Scientist: Which surface of the target does the binder cover?

Colleague: A strand and its flanking residues near the C-terminus of a CENP-V/GFA domain-containing protein from Sphingomonadales. Every structure here is computed, and outcomes reflect predictions rather than measured affinities.

Scientist: The target sequence is MLSASCLCGATRYTLSGPIDEVVLCHCGQCRRANGGAFNVAVLADAADVAFDARDAVCEYESSPGKYRAFCSGCGAPVYSRRDDSPGILRLRGGLIDALPAPRRLTVSHRADGWDWIAGVEGRDG

The starting binder, 90 residues long, is GLEELPDGGYVTRITVYVLDKNGKLQVNYISYFFDKHDAEEIQEIYEEIEEYVEENKELLEQDPDNEDIKEALENMYEVLEELEELLAQQ

Predicted starting complex, target first:
């Protein structure tokens, strides 16, 4: 059971189960929506996500059927979702207190990213 | 290639080509972290990579001179062989 919070505390949830997949997405929408070099998306079954507080959550439809949620109190990105995959939430990993290593790490849209961000995207042995 | 991690776990990595929603060819790099004794997990990874192989073969049929997709397929075939060897050791 993992705990997550936005910056101001108005948006909080718990996540059950192991972390199967994390995606580091460098696409332009992810960079702009999250304010970083890439988005850390934790893929979760929506049934595994239990919001303790969500009244401050607002959604922005960034393209048809794609919604990006954020906390209206502090602006923190919370998740994204798609109408055509309603059981899946793509959680923003930075809100999770102690995010464990996933079983699968995908670096996505790397060609859209910045080439000087070398060596920060994965586990080294 | 298959790599053993300091904590005793294993990682294998593949390069996969996909079409994005706009039809643009994109490259994904996928790292799989697993326990070498978990045959069920290894089999699941194997089957997922087989699906990527079929998808990338279709992409290559549409673009037969694409050396990047050819390299990705070679990488995935090598990983599948290594996973088969691990499964045989179970």
């Amino acid at each position: 059971m993992l705990s997550a919070s936005c910056l101001c505390g108005a948006t909080r949830y718990t996540l059950s189960g192991p972390i199967d997949e994390v995606v580091l997405c460098h696409c332009g929408q992810c960079r702009r929506a999250n304010g970083g070099a890439f988005n850390v998306a934790v893929l979760a079954d929506a049934a595994d996500v239990a919001f303790d507080a969500r009244d401050a959550v607002c959604e922005y439809e960034s393209s048809p059927g794609k919604y990006r949620a954020f906390c209206s109190g502090c602006g923190a990105p919370v998740y994204s979702r798609r109408d055509d995959s309603p059981g899946i939430l793509r959680l923003r990993g930075g809100l999770i207190d102690a995010l464990p290593a996933p079983r699968r790490l995908t670096v996505s849209h790397r060609a859209d990213g910045w080439d000087w961000i070398a060596g920060v995207e994965g586990r080294d042995g | 290639g298959l790599e053993e991690l300091p904590d005793g776990g294993y990682v294998t990595r593949i390069t996969v080509y996909v079409l994005d929603k706009n039809g643009k060819l994109q490259v994904n790099y996928i790292s799989y972290f697993f326990d070498k004794h978990d045959a069920e997990e290894i089999q699941e990874i194997y089957e997922e990579i087989e699906e990527y192989v079929e998808e990338n073969k279709e992409l290559l049929e549409q673009d037969p001179d694409n050396e990047d997709i050819k390299e990705a397929l070679e990488n995935m075939y090598e990983v599948l062989e290594e996973l088969e060897e691990l499964l045989a050791q179970q």

How do they meet?

Colleague: The binder's third strand pairs with the target, with Y29, S31 and F33 making backbone hydrogen bonds to target V107, L105 and R103. From the binder's first helix, E41 and E48 form salt bridges with target R103 and R104. Each round edits the parent, the best design so far, so edits always name binder residues.

Scientist: Does V27Q+N28H weaken binding?

Colleague: Yes, the prediction is much worse. In the parent's pairing strand, V27 grazes target V107, H109 and R110, while N28 rests against S108. The variant has no reliable placement on the target, so there are no new contacts to explain the loss.

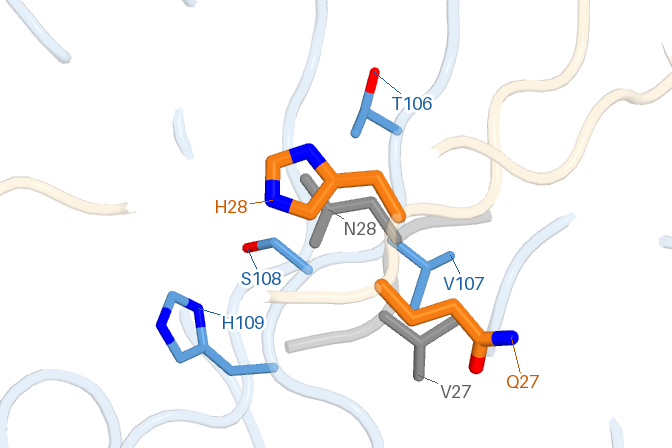
Binder edits V27Q and N28H near target T106, V107, S108 and H109, with old side chains gray, new ones orange and target residues blue. Each close-up shows one of several predicted models, with close polar atoms joined by dashes; the text goes by what most predictions agree on, which may be fewer bonds.

Scientist: Does D20R+Y29H+F33E reduce the binder's hold?

Colleague: Yes, the predicted hold drops sharply, and the binding mode is uncertain. D20, on the second strand, only brushes target H109, but Y29 lies against V107 and R110, and F33 against R103 and R123. Replacing both rings with smaller, more polar groups may cost packing, though no single edit can be blamed.

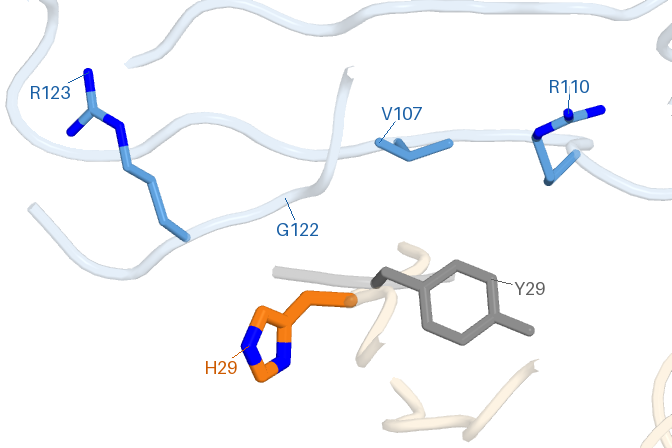
Binder edit Y29H with target V107, R110, G122 and R123.

Scientist: Compare Y29Q+Y52Q with the parent. Which binds more tightly?

Colleague: Neither, as modelled. Q29 keeps the backbone bond to target V107 but gives up the ring's packing, and Q52, in the first helix, loses a faint contact with R104. Binder K24's salt bridge to target D112 and N28's packing on S108 also go. The tyrosine at 29 appears dispensable here, with the strand still paired.

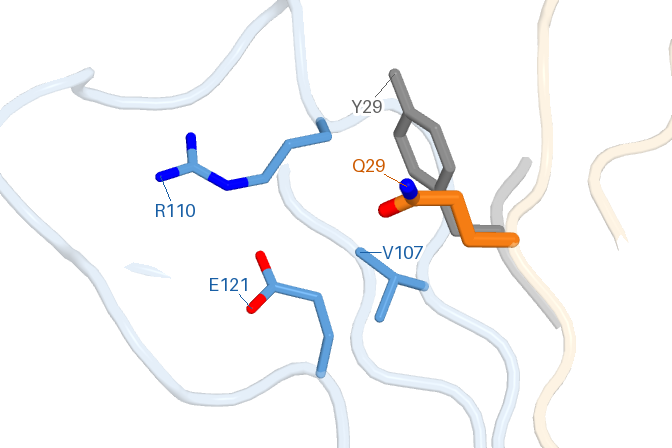
Binder edit Y29Q with target V107, R110 and E121.

Scientist: Say we introduce F33M+E48M. Gain, loss or no real change?

Colleague: No real change is predicted. Flexible, nonpolar M33 retains the ring's contacts and adds target P102, while M48 trades the R104 salt bridge for a light touch. Elsewhere, binder Q26 bonds to the backbone of target A111, and binder D20 nears the like-charged D112. These shifts may offset one another.

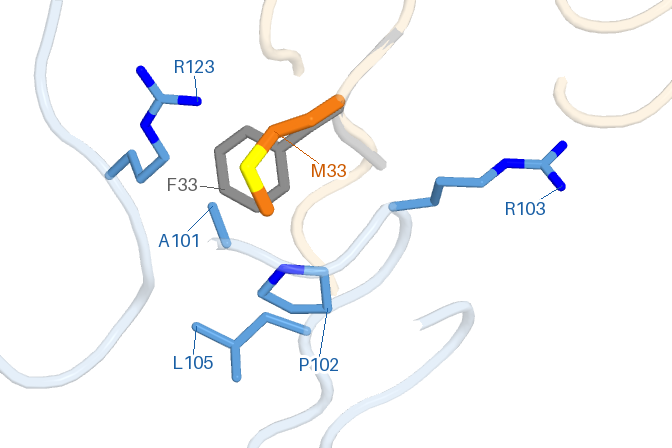
Binder edit F33M with target A101, P102, R103, L105 and R123.

Scientist: Good or bad for binding: L5D+N28H+Y29W?

Colleague: Bad, by prediction. L5, on the first strand, skims target R123 and G125, while N28 and Y29 sit against the target strand. The variant cannot be placed with confidence. N28H has now appeared in two losing designs, which is suggestive, but never on its own.

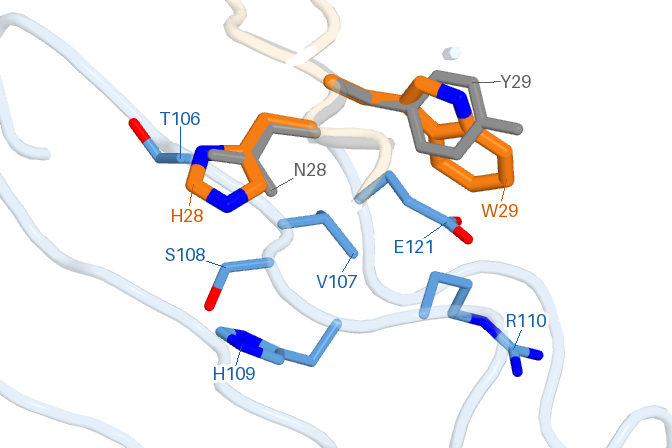
Binder edits Y29W and N28H with target T106 through R110 and E121.

Scientist: Does Y32Q weaken binding?

Colleague: No, modelled binding looks unaffected. Glutamine lies against target R104 from the pairing strand, just as tyrosine does. A neutral side chain with some reach seems sufficient there, even without a ring.

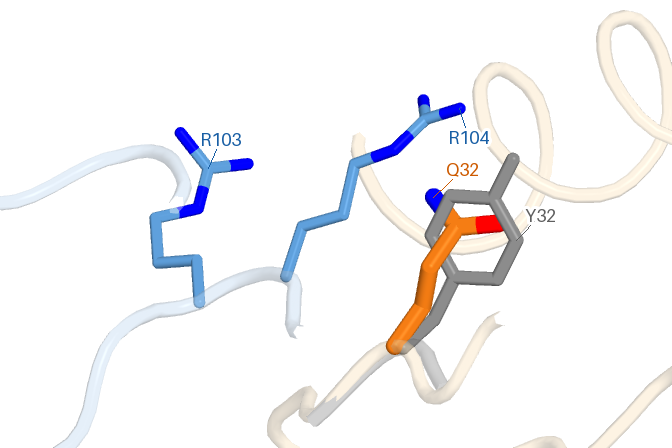
Binder edit Y32Q with target R103 and R104.

Scientist: Is the hold reduced by V27W+N28I+Y32R?

Colleague: Yes, greatly in the prediction, and no dependable complex emerges. This puts a bulky ring at 27, removes the polar group next to target S108, and places a positive charge beside target R104. Crowding or repulsion could be responsible, but these edits cannot be separated.

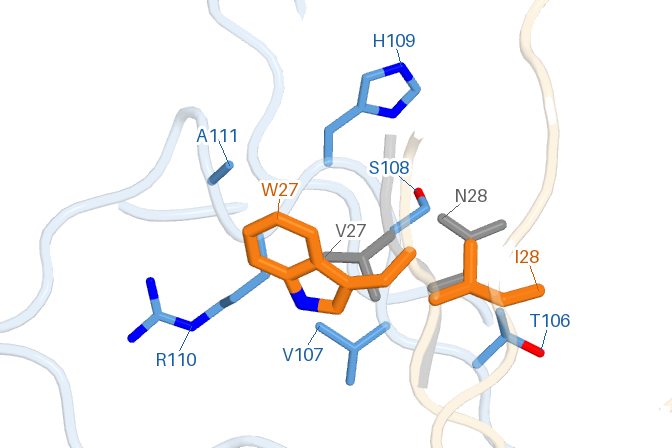
Binder edits N28I and V27W with target T106 through A111.

Scientist: Which binds more tightly, D20N+K24R+F33M or the parent?

Colleague: They are predicted to be equivalent. N20 leaves target H109, R24 fails to keep lysine's salt bridge to D112, and binder N28 stops packing on S108. M33 keeps its backbone bond to R103 but packs only on P102. Again, the D112 bridge seems expendable and methionine acceptable at 33.

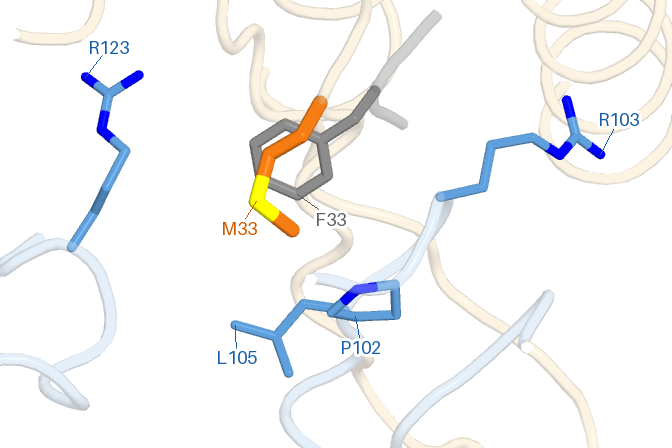
Binder edit F33M with target P102, R103, L105 and R123.

Scientist: Suppose we make R13Q+D20V+Y32D. Gain, loss or no change?

Colleague: A large predicted loss, with no trustworthy pose. In the parent, R13 reaches from the second strand to the backbone of target R123, D20 brushes H109, and Y32 covers R104. Aspartate might complement that arginine's charge, but it is short and offers little packing surface. Either of the other edits could also be the cause.

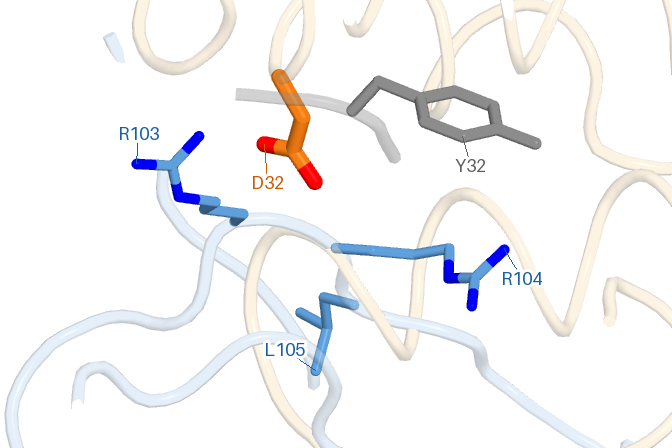
Binder edit Y32D with target R103, R104 and L105, the variant laid onto the parent's pose.

Scientist: Is E3I+E41V good or bad for binding?

Colleague: Neither, according to the prediction. I3, on the first strand, loses a slight contact with target G125, and V41 gives up the salt bridge to R103. Binder R13 now packs against target R123, despite their like charges. The acid at 41 does not appear essential.

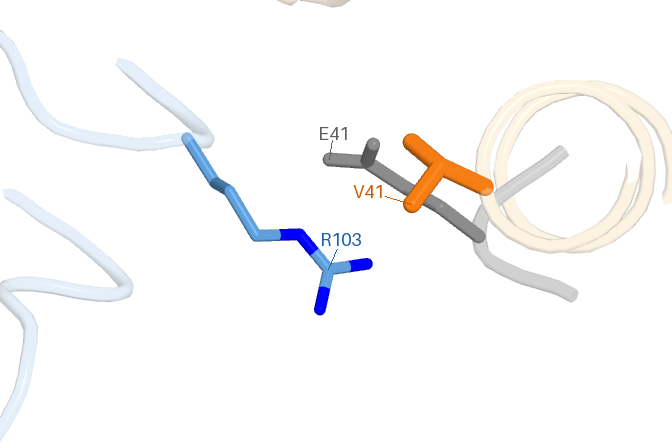
Binder edit E41V with target R103.

Scientist: Does Y32F+E41W weaken binding?

Colleague: No, it is predicted to strengthen it, and this becomes the parent. F32 still packs on target R104, without the hydroxyl, and W41 replaces the salt bridge to R103 with packing. An aromatic face can suit arginine's flat, charged tip and its hydrocarbon stem. Position 41 shows the clearer change in contacts, but the credit belongs to the pair.

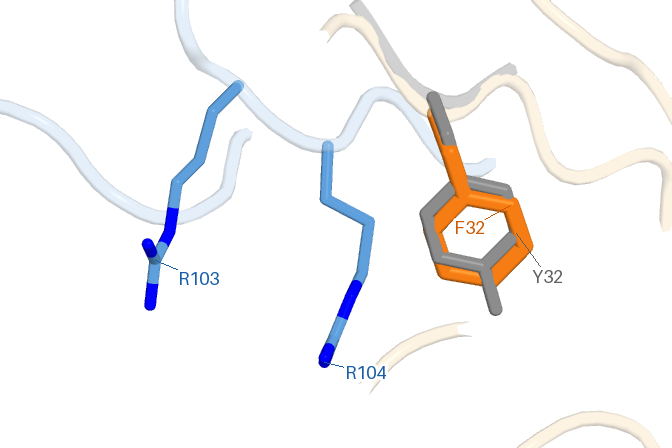
Binder edit Y32F with target R103 and R104.

Scientist: Does N28D loosen the hold?

Colleague: No, the predicted hold is firmer, so N28D is carried forward. In the parent, N28 packs on target S108 and bonds to the H109 backbone. D28 instead packs on T106 and hydrogen-bonds to S108. A carboxylate is a good partner for a serine hydroxyl, which may explain this single edit's gain. It comes even though binder K24 and Q26 both lose their bonds to target D112.

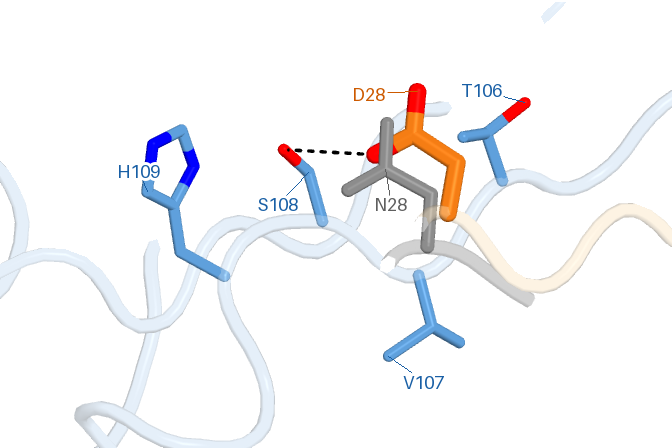
Binder edit N28D with target T106, V107, S108 and H109.

Scientist: Set T12V+E48L against the parent. Which binds more tightly?

Colleague: Neither, in the models. Position 12, on the second strand, has no lasting target contact with either residue. L48 only grazes target R104, where glutamate forms a salt bridge. As with methionine at 48, losing that bridge brings no evident penalty, perhaps because exposed charges are already well served by water.

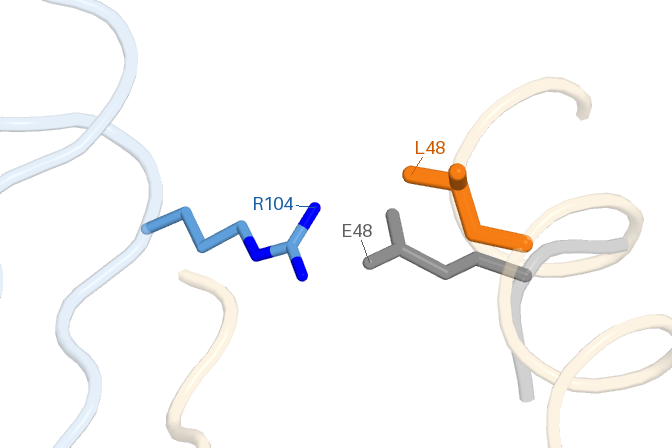
Binder edit E48L with target R104.

Scientist: Say we introduce V27A. Gain, loss or no real change?

Colleague: No real change is expected. Valine and alanine both make only glancing contact with target V107 and H109. Although it belongs to the pairing strand, this side chain seems to contribute little.

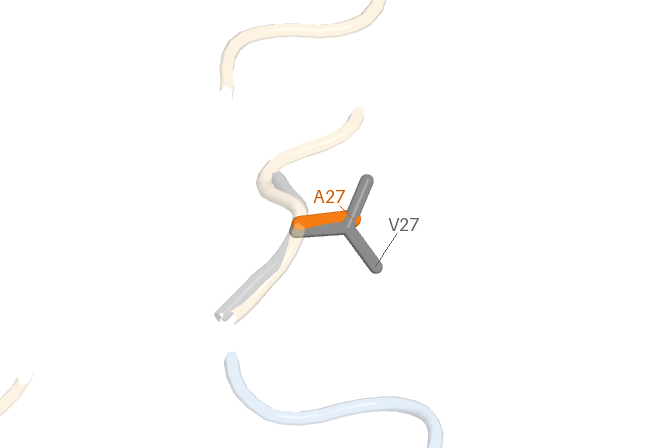
Binder edit V27A, with no target residue close enough to be drawn.

Scientist: Good or bad: Q26Y+S31H+W41A?

Colleague: Very bad for predicted binding. Y26 packs on target H109 as glutamine does, and H31 keeps the backbone pairing with L105 while adding a hydrogen bond and packing there. A41 loses contact with R103. Removing the tryptophan is a plausible cause, yet valine at 41 is tolerated in an earlier parent, so the contacts do not fully explain so large a drop.

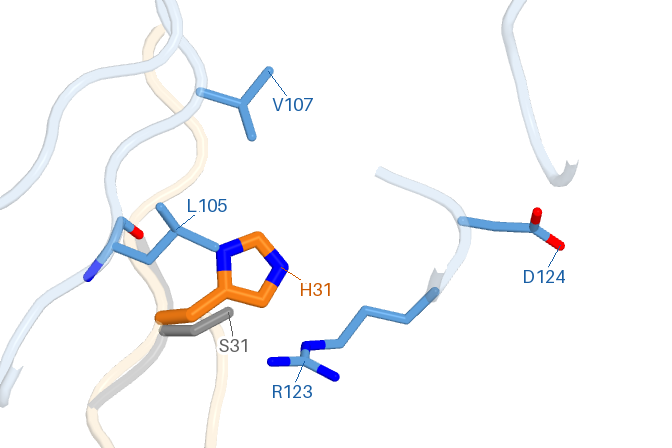
Binder edit S31H with target L105, V107, R123 and D124.

Scientist: Does F33E+E44W+E48Q weaken binding?

Colleague: Yes, severely in the prediction, leaving no credible pose. In the parent, F33 packs on target R103, E44 brushes it from the first helix, and E48 bridges to R104. Since other designs tolerate losing that bridge, suspicion falls more on E44W or F33E. The latter appears in two large losses, though never alone.

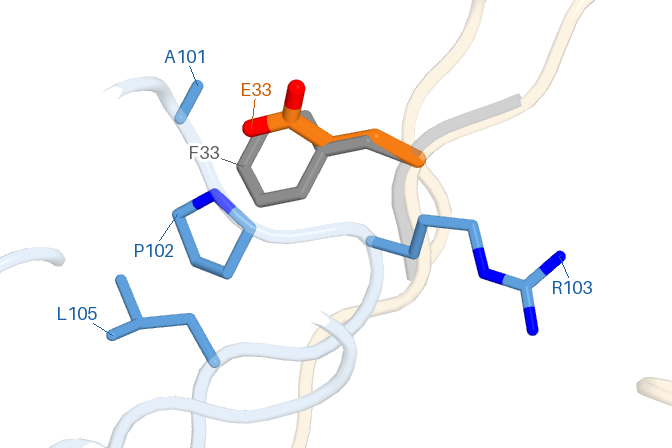
Binder edit F33E with target A101, P102, R103 and L105, the variant laid onto the parent's pose.

Scientist: Does L2I+E48L+Y52F reduce the hold?

Colleague: No, the modelled hold improves, and all three edits are kept. Loop position 2 has no stable target contact before or after. L48 exchanges the R104 salt bridge for a light contact, and F52 now grazes that arginine too. With F32, they may give it a more nonpolar surface to rest on, but such faint contacts explain little. E48L brings no gain alongside T12V, so I would credit only the combination.

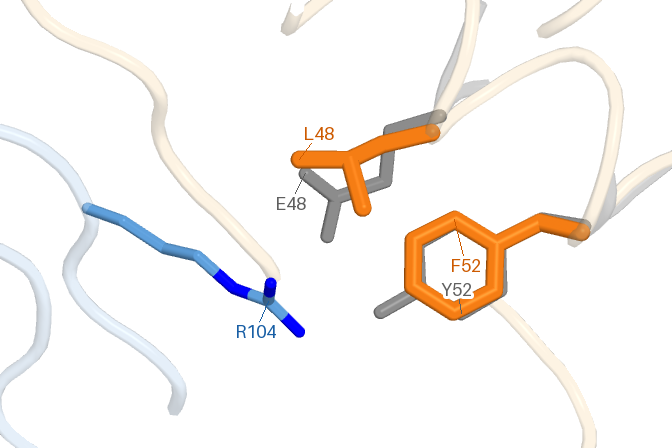
Binder edits E48L and Y52F with target R104.

Scientist: Which design is best overall?

Colleague: That one, carrying L2I+N28D+Y32F+E41W+E48L+Y52F. It is predicted to bind far better than the start, with a confidently modelled interface. Its sequence is GIEELPDGGYVTRITVYVLDKNGKLQVDYISFFFDKHDAEWIQEIYELIEEFVEENKELLEQDPDNEDIKEALENMYEVLEELEELLAQQ

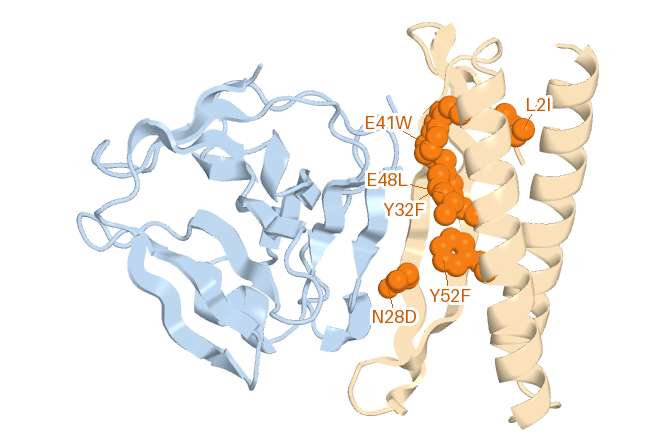
The whole final complex, with the target pale blue, the binder pale orange and side chains that differ from the start as orange spheres.

Scientist: So what does this target want from a binder?

Colleague: The predictions favor a strand whose backbone pairs with target V107, L105 and R103 through binder positions 29, 31 and 33. Along it, they favor aspartate at 28 to bond with S108, and side chains long enough to pack at 29, 32 and 33. The best design has rings at all three, though glutamine is tolerated at 29 or 32, and methionine at 33.

Around target R103 and R104, they favor aromatic and nonpolar residues: W41 together with F32, and L48 with F52 in the combination that includes I2. Some charge pairing remains, joining binder E44 to R103, D7 to R123 and R13 to D124, while a bridge to target D112 seems optional.

The predictions argue for avoiding glutamate at 33, histidine at 28, a charge of either sign at 32, and the combination that enlarges 26 and 31 while stripping W41. Those cautions are tentative, because each comes from edits made together.